Researcher: The target is a GNAT family acetyltransferase from Pseudomonas.

Target sequence: MEAPEVLVLQASYTNPVHADAIGFVLNEYSMDAMGAGRPISADTRQQLAIELAKRSHAFSVLAFVSGEPVGLVNCFEGFSTFACRPLVNIHDVAVISQYRGLGISQKMLAKVEEIARQRGCCKLTLEVLEGNDVAQGAYKKMGFDNYQLNPEMGRAMFWQKSL

Starting minibinder: MSKEEELKKRFKELIEELREVLGEPGDEEIELIIEDPDGEEHVFSRSKDFLESKPGLSWRVYKIVDEIQDIAVELGIPPPRITLKPRKRR

Predicted complex (target, then binder):
């Protein structure tokens, strides 16, 4: 009775409620201590769902509690060359702070896995911050683990170059 | 009433709705700063704890600010700003 019902669904980027929800949850996550520590830009809030809608390989999952958006997962289909099969990269996993510890991320990731299997994907991938022990523990319970091709060479790193 | 006058009236109604929802401004870690069409600056300052104290409050505020931002674009005035300050501890 005290546990709220969580509604988990694949977002429709052209649904105005879902578009607003994507911006809201991402903004709340960005302002959190585990995020960037600042809001996302007004331009990003207004344009993100529009841009995602243009990309057939993008999809998002939302979680709602009593009509409030409380969770978001943004995903992009990629390809595993070694398996010759698609994969889903999980770009963002965000739950607003007051709803953490209720299994919401697990419910959203279960929905992502369902969609990935429907797409014929062979695996899910994600990046997690080295200092985020809570997220790492949750992901390990869900079957994620670090990739090490050669243990003596260490863990895979994620690097970038600005253009 | 002109479209411009209607938008300014709606903007001020949304500012009043923010006041009802957020109450008196404080010196807290989350600041929302809004310039109205008359050039007056409105500051709403609240803690994360306050925003979390009522289910749906942050979402409701987000939607109000989004409408204000749409009007600000049409009126050619600066969009609302959100800034984060460290909380002071004593």
């Amino acid at each position: 009775m005290e546990a709220p019902e969580v509604l988990v669904l694949q977002a429709s980027y052209t649904n105005p409620v879902h578009a607003d929800a994507i911006g809201f949850v991402l903004n709340e996550y960005s302002m959190d201590a585990m995020g960037a520590g600042r809001p996302i830009s007004a331009d990003t809030r207004q344009q993100l769902a529009i841009e995602l809608a243009k990309r057939s390989h993008a999809f998002s999952v939302l979680a709602f509690v009593s009509g409030e958006p409380v969770g978001l997962v943004n995903c992009f289909e990629g390809f595993s060359t070694f398996a010759c099969r698609p994969l889903v990269n999980i770009h963002d996993v965000a739950v607003i702070s007051q709803y953490r510890g209720l299994g919401i991320s697990q419910k959203m990731l279960a929905k992502v896995e369902e969609i990935a299997r429907q797409r014929g994907c062979c695996k899910l991938t994600l990046e997690v911050l080295e200092g985020n022990d809570v997220a790492q523990g949750a992901y390990k319970k869900m079957g994620f683990d670090n990739y090490q091709l050669n243990p003596e060479m260490g863990r895979a790193m994620f690097w970038q170059k600005s253009l | 009433m002109s479209k411009e006058e209607e938008l300014k009236k709606r903007f001020k109604e949304l500012i009043e709705e923010l006041r009802e929802v957020l109450g008196e401004p404080g010196d807290e870690e989350i600041e929302l700063i809004i310039e109205d069409p008359d050039g007056e600056e409105h500051v709403f300052s609240r803690s994360k704890d306050f925003l979390e104290s009522k289910p749906g409050l942050s979402w409701r505020v987000y939607k109000i600010v989004d409408e204000i931002q749409d009007i600000a674009v049409e009126l050619g005035i600066p969009p609302p700003r959100i800034t984060l300050k460290p909380r002071k501890r004593r």

Modeller: Every structure and outcome discussed here is computed, not measured.

Researcher: What happens with G56->P and W59->K in the binder?

Modeller: Computed binding goes down sharply. In the starting design, W59 on helix 3 lies against target D20, A21, F24, E68 and P69, while the loop backbone at G56 hydrogen-bonds to target E68. The variant cannot be placed reliably. Losing the broad aromatic ring is a plausible cause, though proline may also distort the loop.

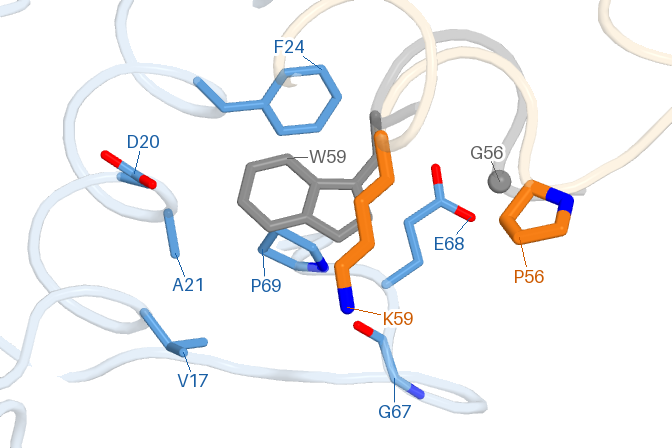
W59->K and G56->P laid onto the earlier pose, with old side chains gray, new ones orange, and target residues including F24, E68 and P69 blue. These views use one predicted model apiece and draw its polar contacts as dashes; the text goes by what most predictions agree on, which may be fewer bonds.

Researcher: And D66->T, on helix 3?

Modeller: That is computed to be strongly favorable. D66 puts a negative charge beside the target's negative D20, whereas neutral threonine only grazes it, so relief of repulsion is the likely reason. This variant becomes the template, the design on which changes are made.

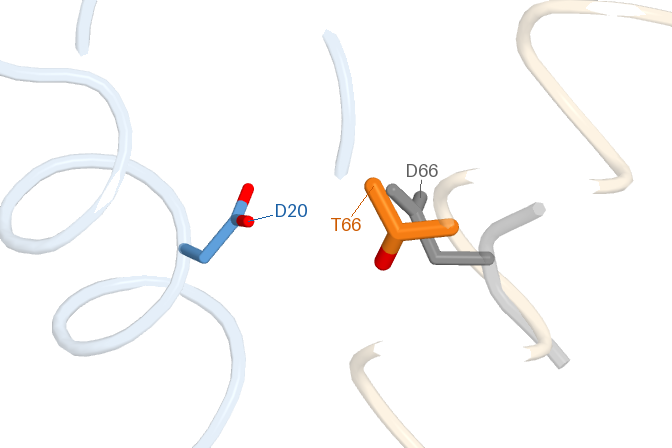
D66->T beside target D20.

Researcher: What about Q69->T with L84->A?

Modeller: Computed binding goes down. On helix 3, threonine gives up glutamine's hydrogen bonds to target R45 and Q46. On strand 3, alanine loses leucine's contacts with target M31, G37 and R38, and binder I82 leaves target P39. Either shortened side chain could be responsible.

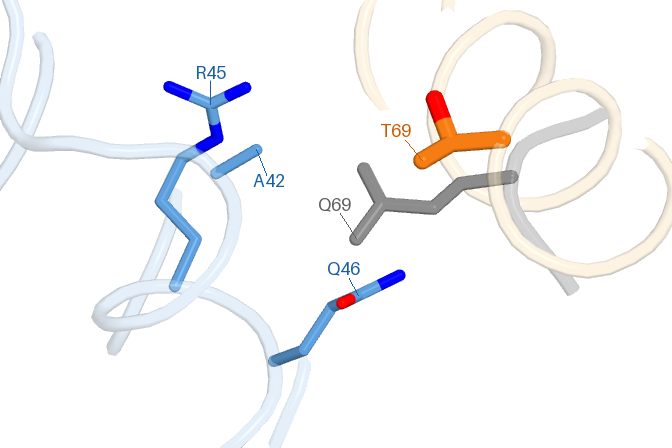
Q69->T near target A42, R45 and Q46.

Researcher: How do P55->T and D70->M fare?

Modeller: The pair is computed to be very unfavorable. In the template, loop residue P55 only brushes target E68, and D70 on helix 3 only brushes target Q46. Such light contacts don't explain why the variant has no dependable docked position.

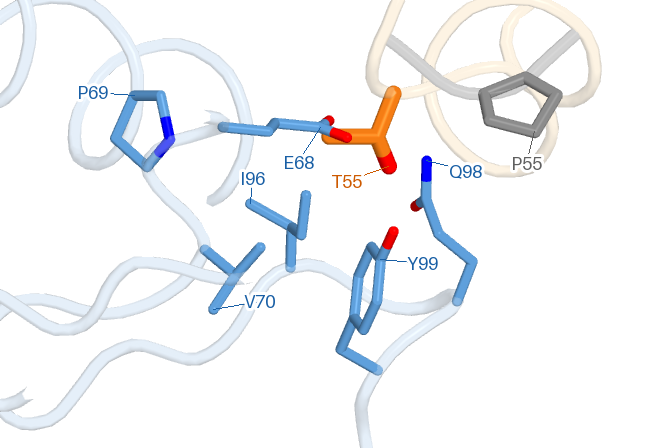
P55->T laid onto the earlier pose, near target E68, P69 and Q98.

Researcher: What does Y62->V do alone?

Modeller: Computed binding goes down steeply. From helix 3, Y62 rests against target D20, G23, F24 and R45 and hydrogen-bonds to the F24 backbone. With valine, the predicted complex becomes uncertain. A short side chain with no hydroxyl presumably cannot span that patch or replace the bond.

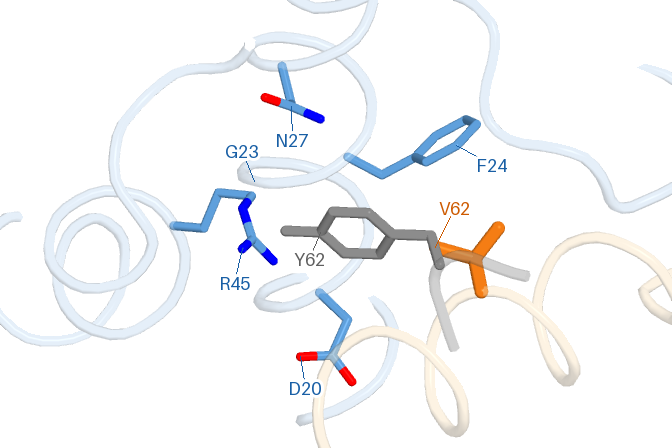
Y62->V among target D20, G23, F24 and R45.

Researcher: And S58->F together with L84->G?

Modeller: They are computed to be highly unfavorable, and no trustworthy arrangement emerges. S58 on helix 3 sits against target F24, where phenylalanine may be too bulky. Glycine at binder position 84 removes the side chain that meets target M31, G37 and R38. The two effects cannot be separated.

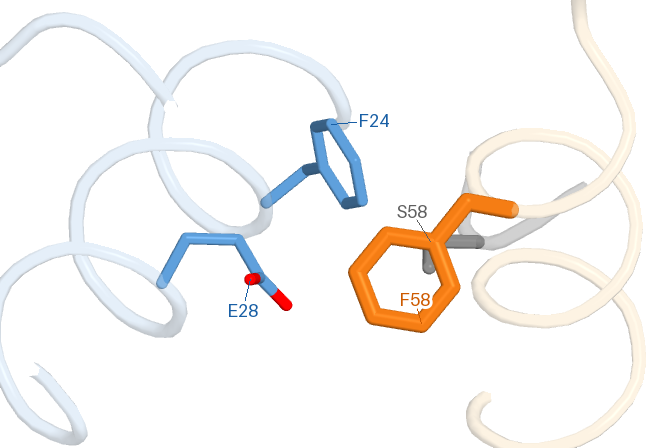
S58->F near target F24 and E28.

Researcher: What comes of Q69->S and L84->M?

Modeller: Computed binding goes up, and both changes enter the template. Serine drops the hydrogen bonds to target R45 and Q46. Methionine keeps the contact with target M31 and meets P39 in place of G37 and R38. Its flexible, nonpolar chain may suit that surface, but neither change is tested alone.

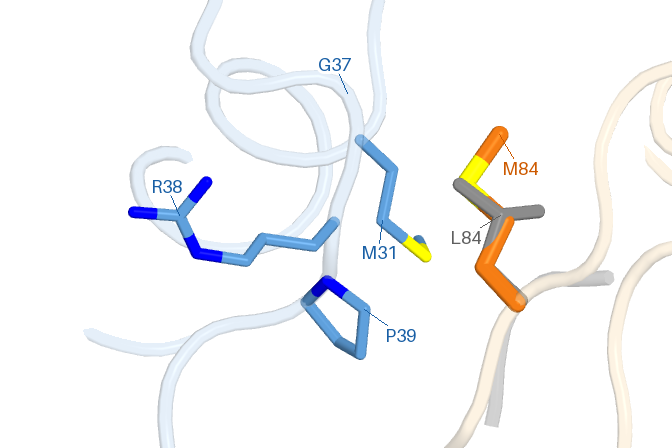
L84->M with target M31, G37, R38 and P39.

Researcher: How about T66->K with P80->M?

Modeller: This variant is computed to be strongly unfavorable. Lysine does form a salt bridge with target D20, but the binder's loop loses the backbone hydrogen bond from position 80 to target R45, along with P79's contact with target A42. Binder K48 also switches from target D32 to E28. The loop disturbance may outweigh the new charge pair.

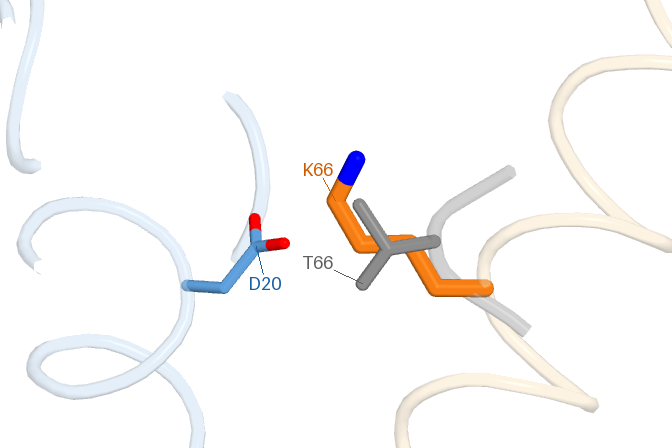
T66->K beside target D20.

Researcher: Suppose the aromatics trade places, W59->Y and Y62->W?

Modeller: Computed binding goes down a long way. Y59 keeps target F24 and P69 but loses A21 and E68, while W62 adds target N27 but lacks the hydrogen bond to the F24 backbone. Both new rings hydrogen-bond to target D20, yet binder P80 loses its bond to target R45. Ring shape seems to matter more here than added polar contacts.

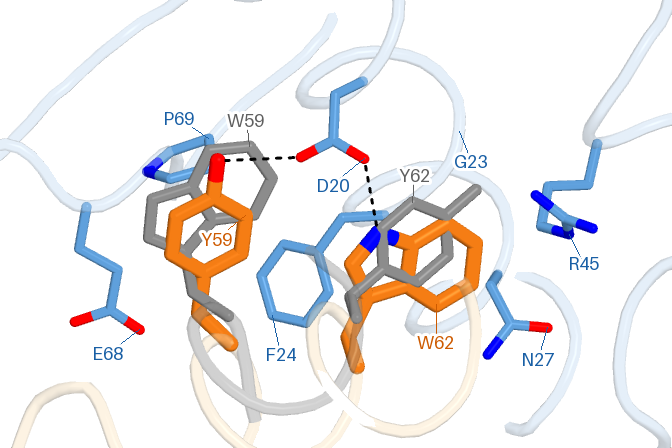
Y62->W and W59->Y with target D20, F24, N27, R45 and P69.

Researcher: What about E52->N and M84->L?

Modeller: Together they are computed to be unfavorable. On helix 2, asparagine stays against target Q98 but loses glutamate's hydrogen bond to S97. Leucine still meets target M31 and P39, and adds R38. Elsewhere, binder K48 moves from target D32 to E28, and binder I82 leaves target R45. The cost could come from either change.

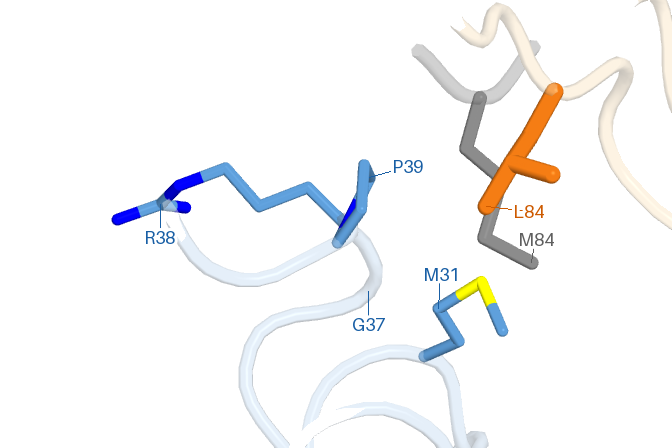
M84->L with target M31, G37, R38 and P39.

Researcher: And K48->I paired with W59->Y?

Modeller: Computed binding goes down markedly. Isoleucine on helix 2 cannot make lysine's salt bridge with target D32, and tyrosine covers only target F24 and P69 within tryptophan's patch. Binder P80 also loses its bond to target R45. New contacts along helix 3, with target N27 and R45, apparently don't compensate.

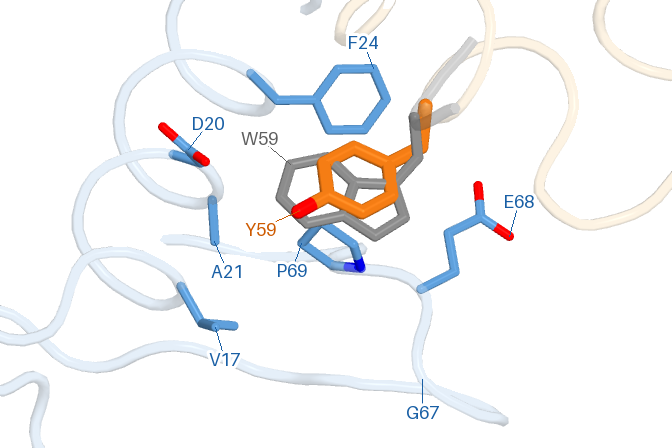
W59->Y near target D20, A21, F24, E68 and P69.

Researcher: What does P80->N do by itself?

Modeller: It is computed to be very unfavorable. The backbone hydrogen bond to target R45 disappears, and binder P79, I82 and M84 lose contact with target A42, R45 and M31, respectively. Proline restricts the backbone, so it probably holds this loop and the following strand in register. That would also fit the variant containing P80->M.

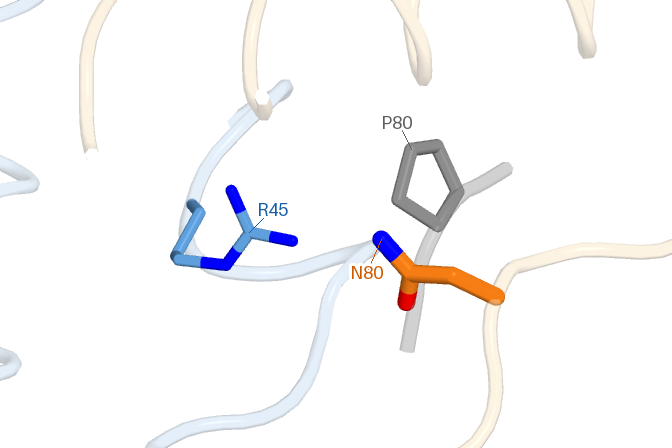
P80->N beside target R45.

Researcher: How do V73->E and P79->Y turn out?

Modeller: Computed binding goes up, so the template takes both. In the loop, tyrosine keeps proline's contact with target A42 and extends to Q46. E73 on helix 3 only skims target Q46 and Q47, while binder D70 gains a hydrogen bond to Q46. Fuller engagement of that glutamine may explain the gain, which belongs to the pair.

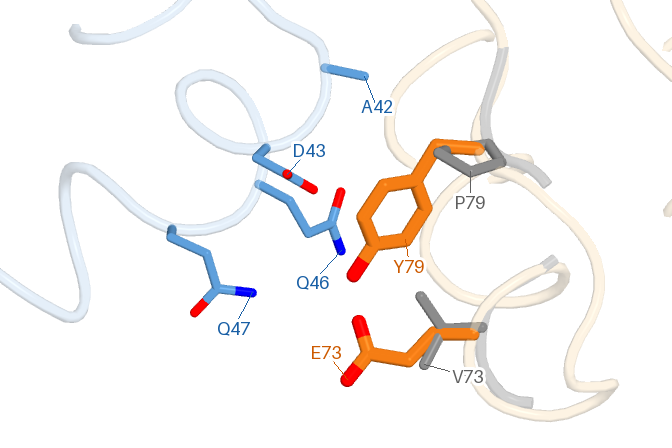
P79->Y and V73->E with target A42, D43, Q46 and Q47.

Researcher: What about T66->S with S69->Q?

Modeller: The combination is computed to be unfavorable. Serine hydrogen-bonds to target D20, which threonine rests against in the template. Glutamine bonds to target R45, Q46 and the A42 backbone, while binder D70 loses its bond to Q46. Polar groups must shed water to pair up, so the extra bonds may bring little, but the contacts don't settle the cause.

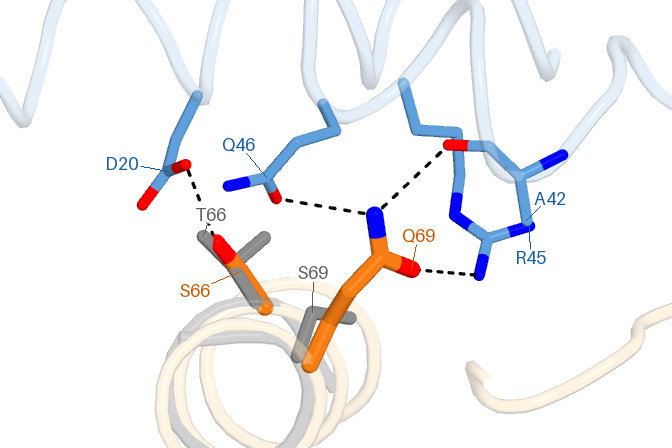
S69->Q and T66->S with target D20, A42, R45 and Q46.

Researcher: And G56->K?

Modeller: Computed binding goes down sharply. Lysine lies against target E68, which glycine scarcely reaches in the template, but on helix 2, binder K48 loses target D32 and binder E52 loses target Q98. Glycine may permit a loop shape that positions that helix, which is consistent with the variant containing G56->P.

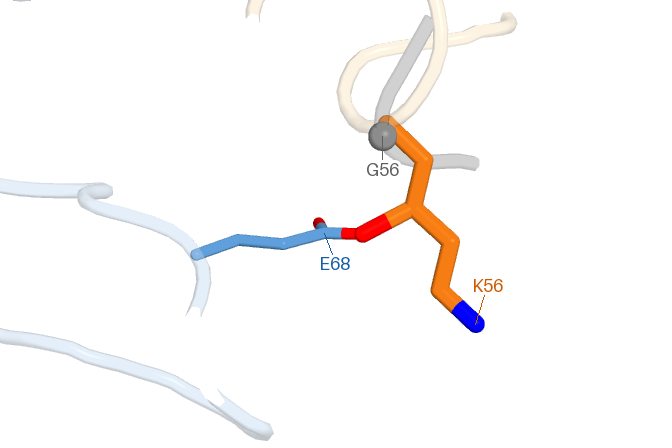
G56->K beside target E68.

Researcher: What happens with W59->Y and Y79->F?

Modeller: They are computed to be highly unfavorable. Phenylalanine preserves the contacts with target A42 and Q46, whereas Y59 retains only target F24 and P69. Binder Y62 and T66 both leave target D20, and binder P80 loses its bond to target R45. The smaller ring at 59 is the likelier cause, since every variant carrying it fares much worse, though it never appears alone.

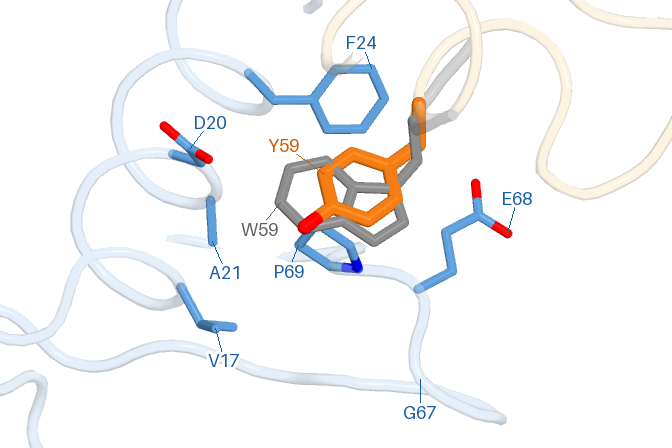
W59->Y among target D20, A21, F24, E68 and P69.

Researcher: Which design comes out best overall?

Modeller: The template carrying D66->T, Q69->S, V73->E, P79->Y and L84->M. Its computed binding is far above that of the starting design, and its interface is predicted with confidence.

Its sequence: MSKEEELKKRFKELIEELREVLGEPGDEEIELIIEDPDGEEHVFSRSKDFLESKPGLSWRVYKIVTEISDIAEELGIPYPRITMKPRKRR

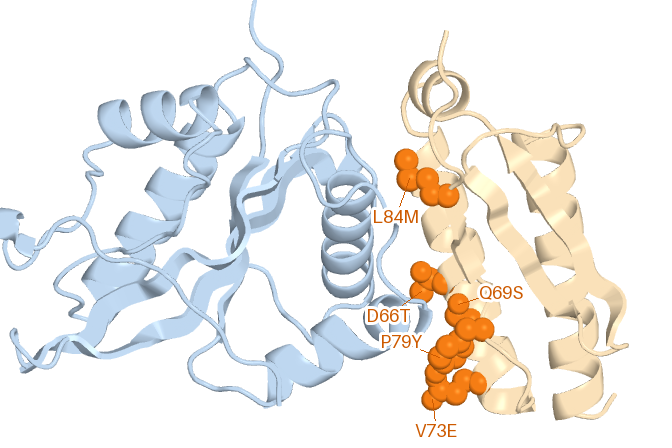
The final complex, with the target pale blue, the binder pale orange, and side chains that differ from the start as orange spheres.

Researcher: So what does this target want from a binder?

Modeller: The predictions favor an aromatic core on helix 3, with tryptophan at 59 and tyrosine at 62 covering the surface around target F24. Beside target D20, they favor neutral threonine at binder position 66 over aspartate. Glycine at 56 and proline at 80 are worth keeping, probably for the loop shapes they allow.

Evidence for the edges comes from paired changes and is less certain. It favors binder K48 facing target D32, E52 near target Q98, small serines at 58 and 69, tyrosine at 79 with glutamate at 73 near target Q46, and methionine at 84 against target M31 and P39.

Avoid a negative charge next to target D20, smaller or swapped aromatics in the core, and replacement of binder G56 or P80. An added hydrogen bond or salt bridge is no assurance of better predicted binding, especially when existing contacts are lost along with it.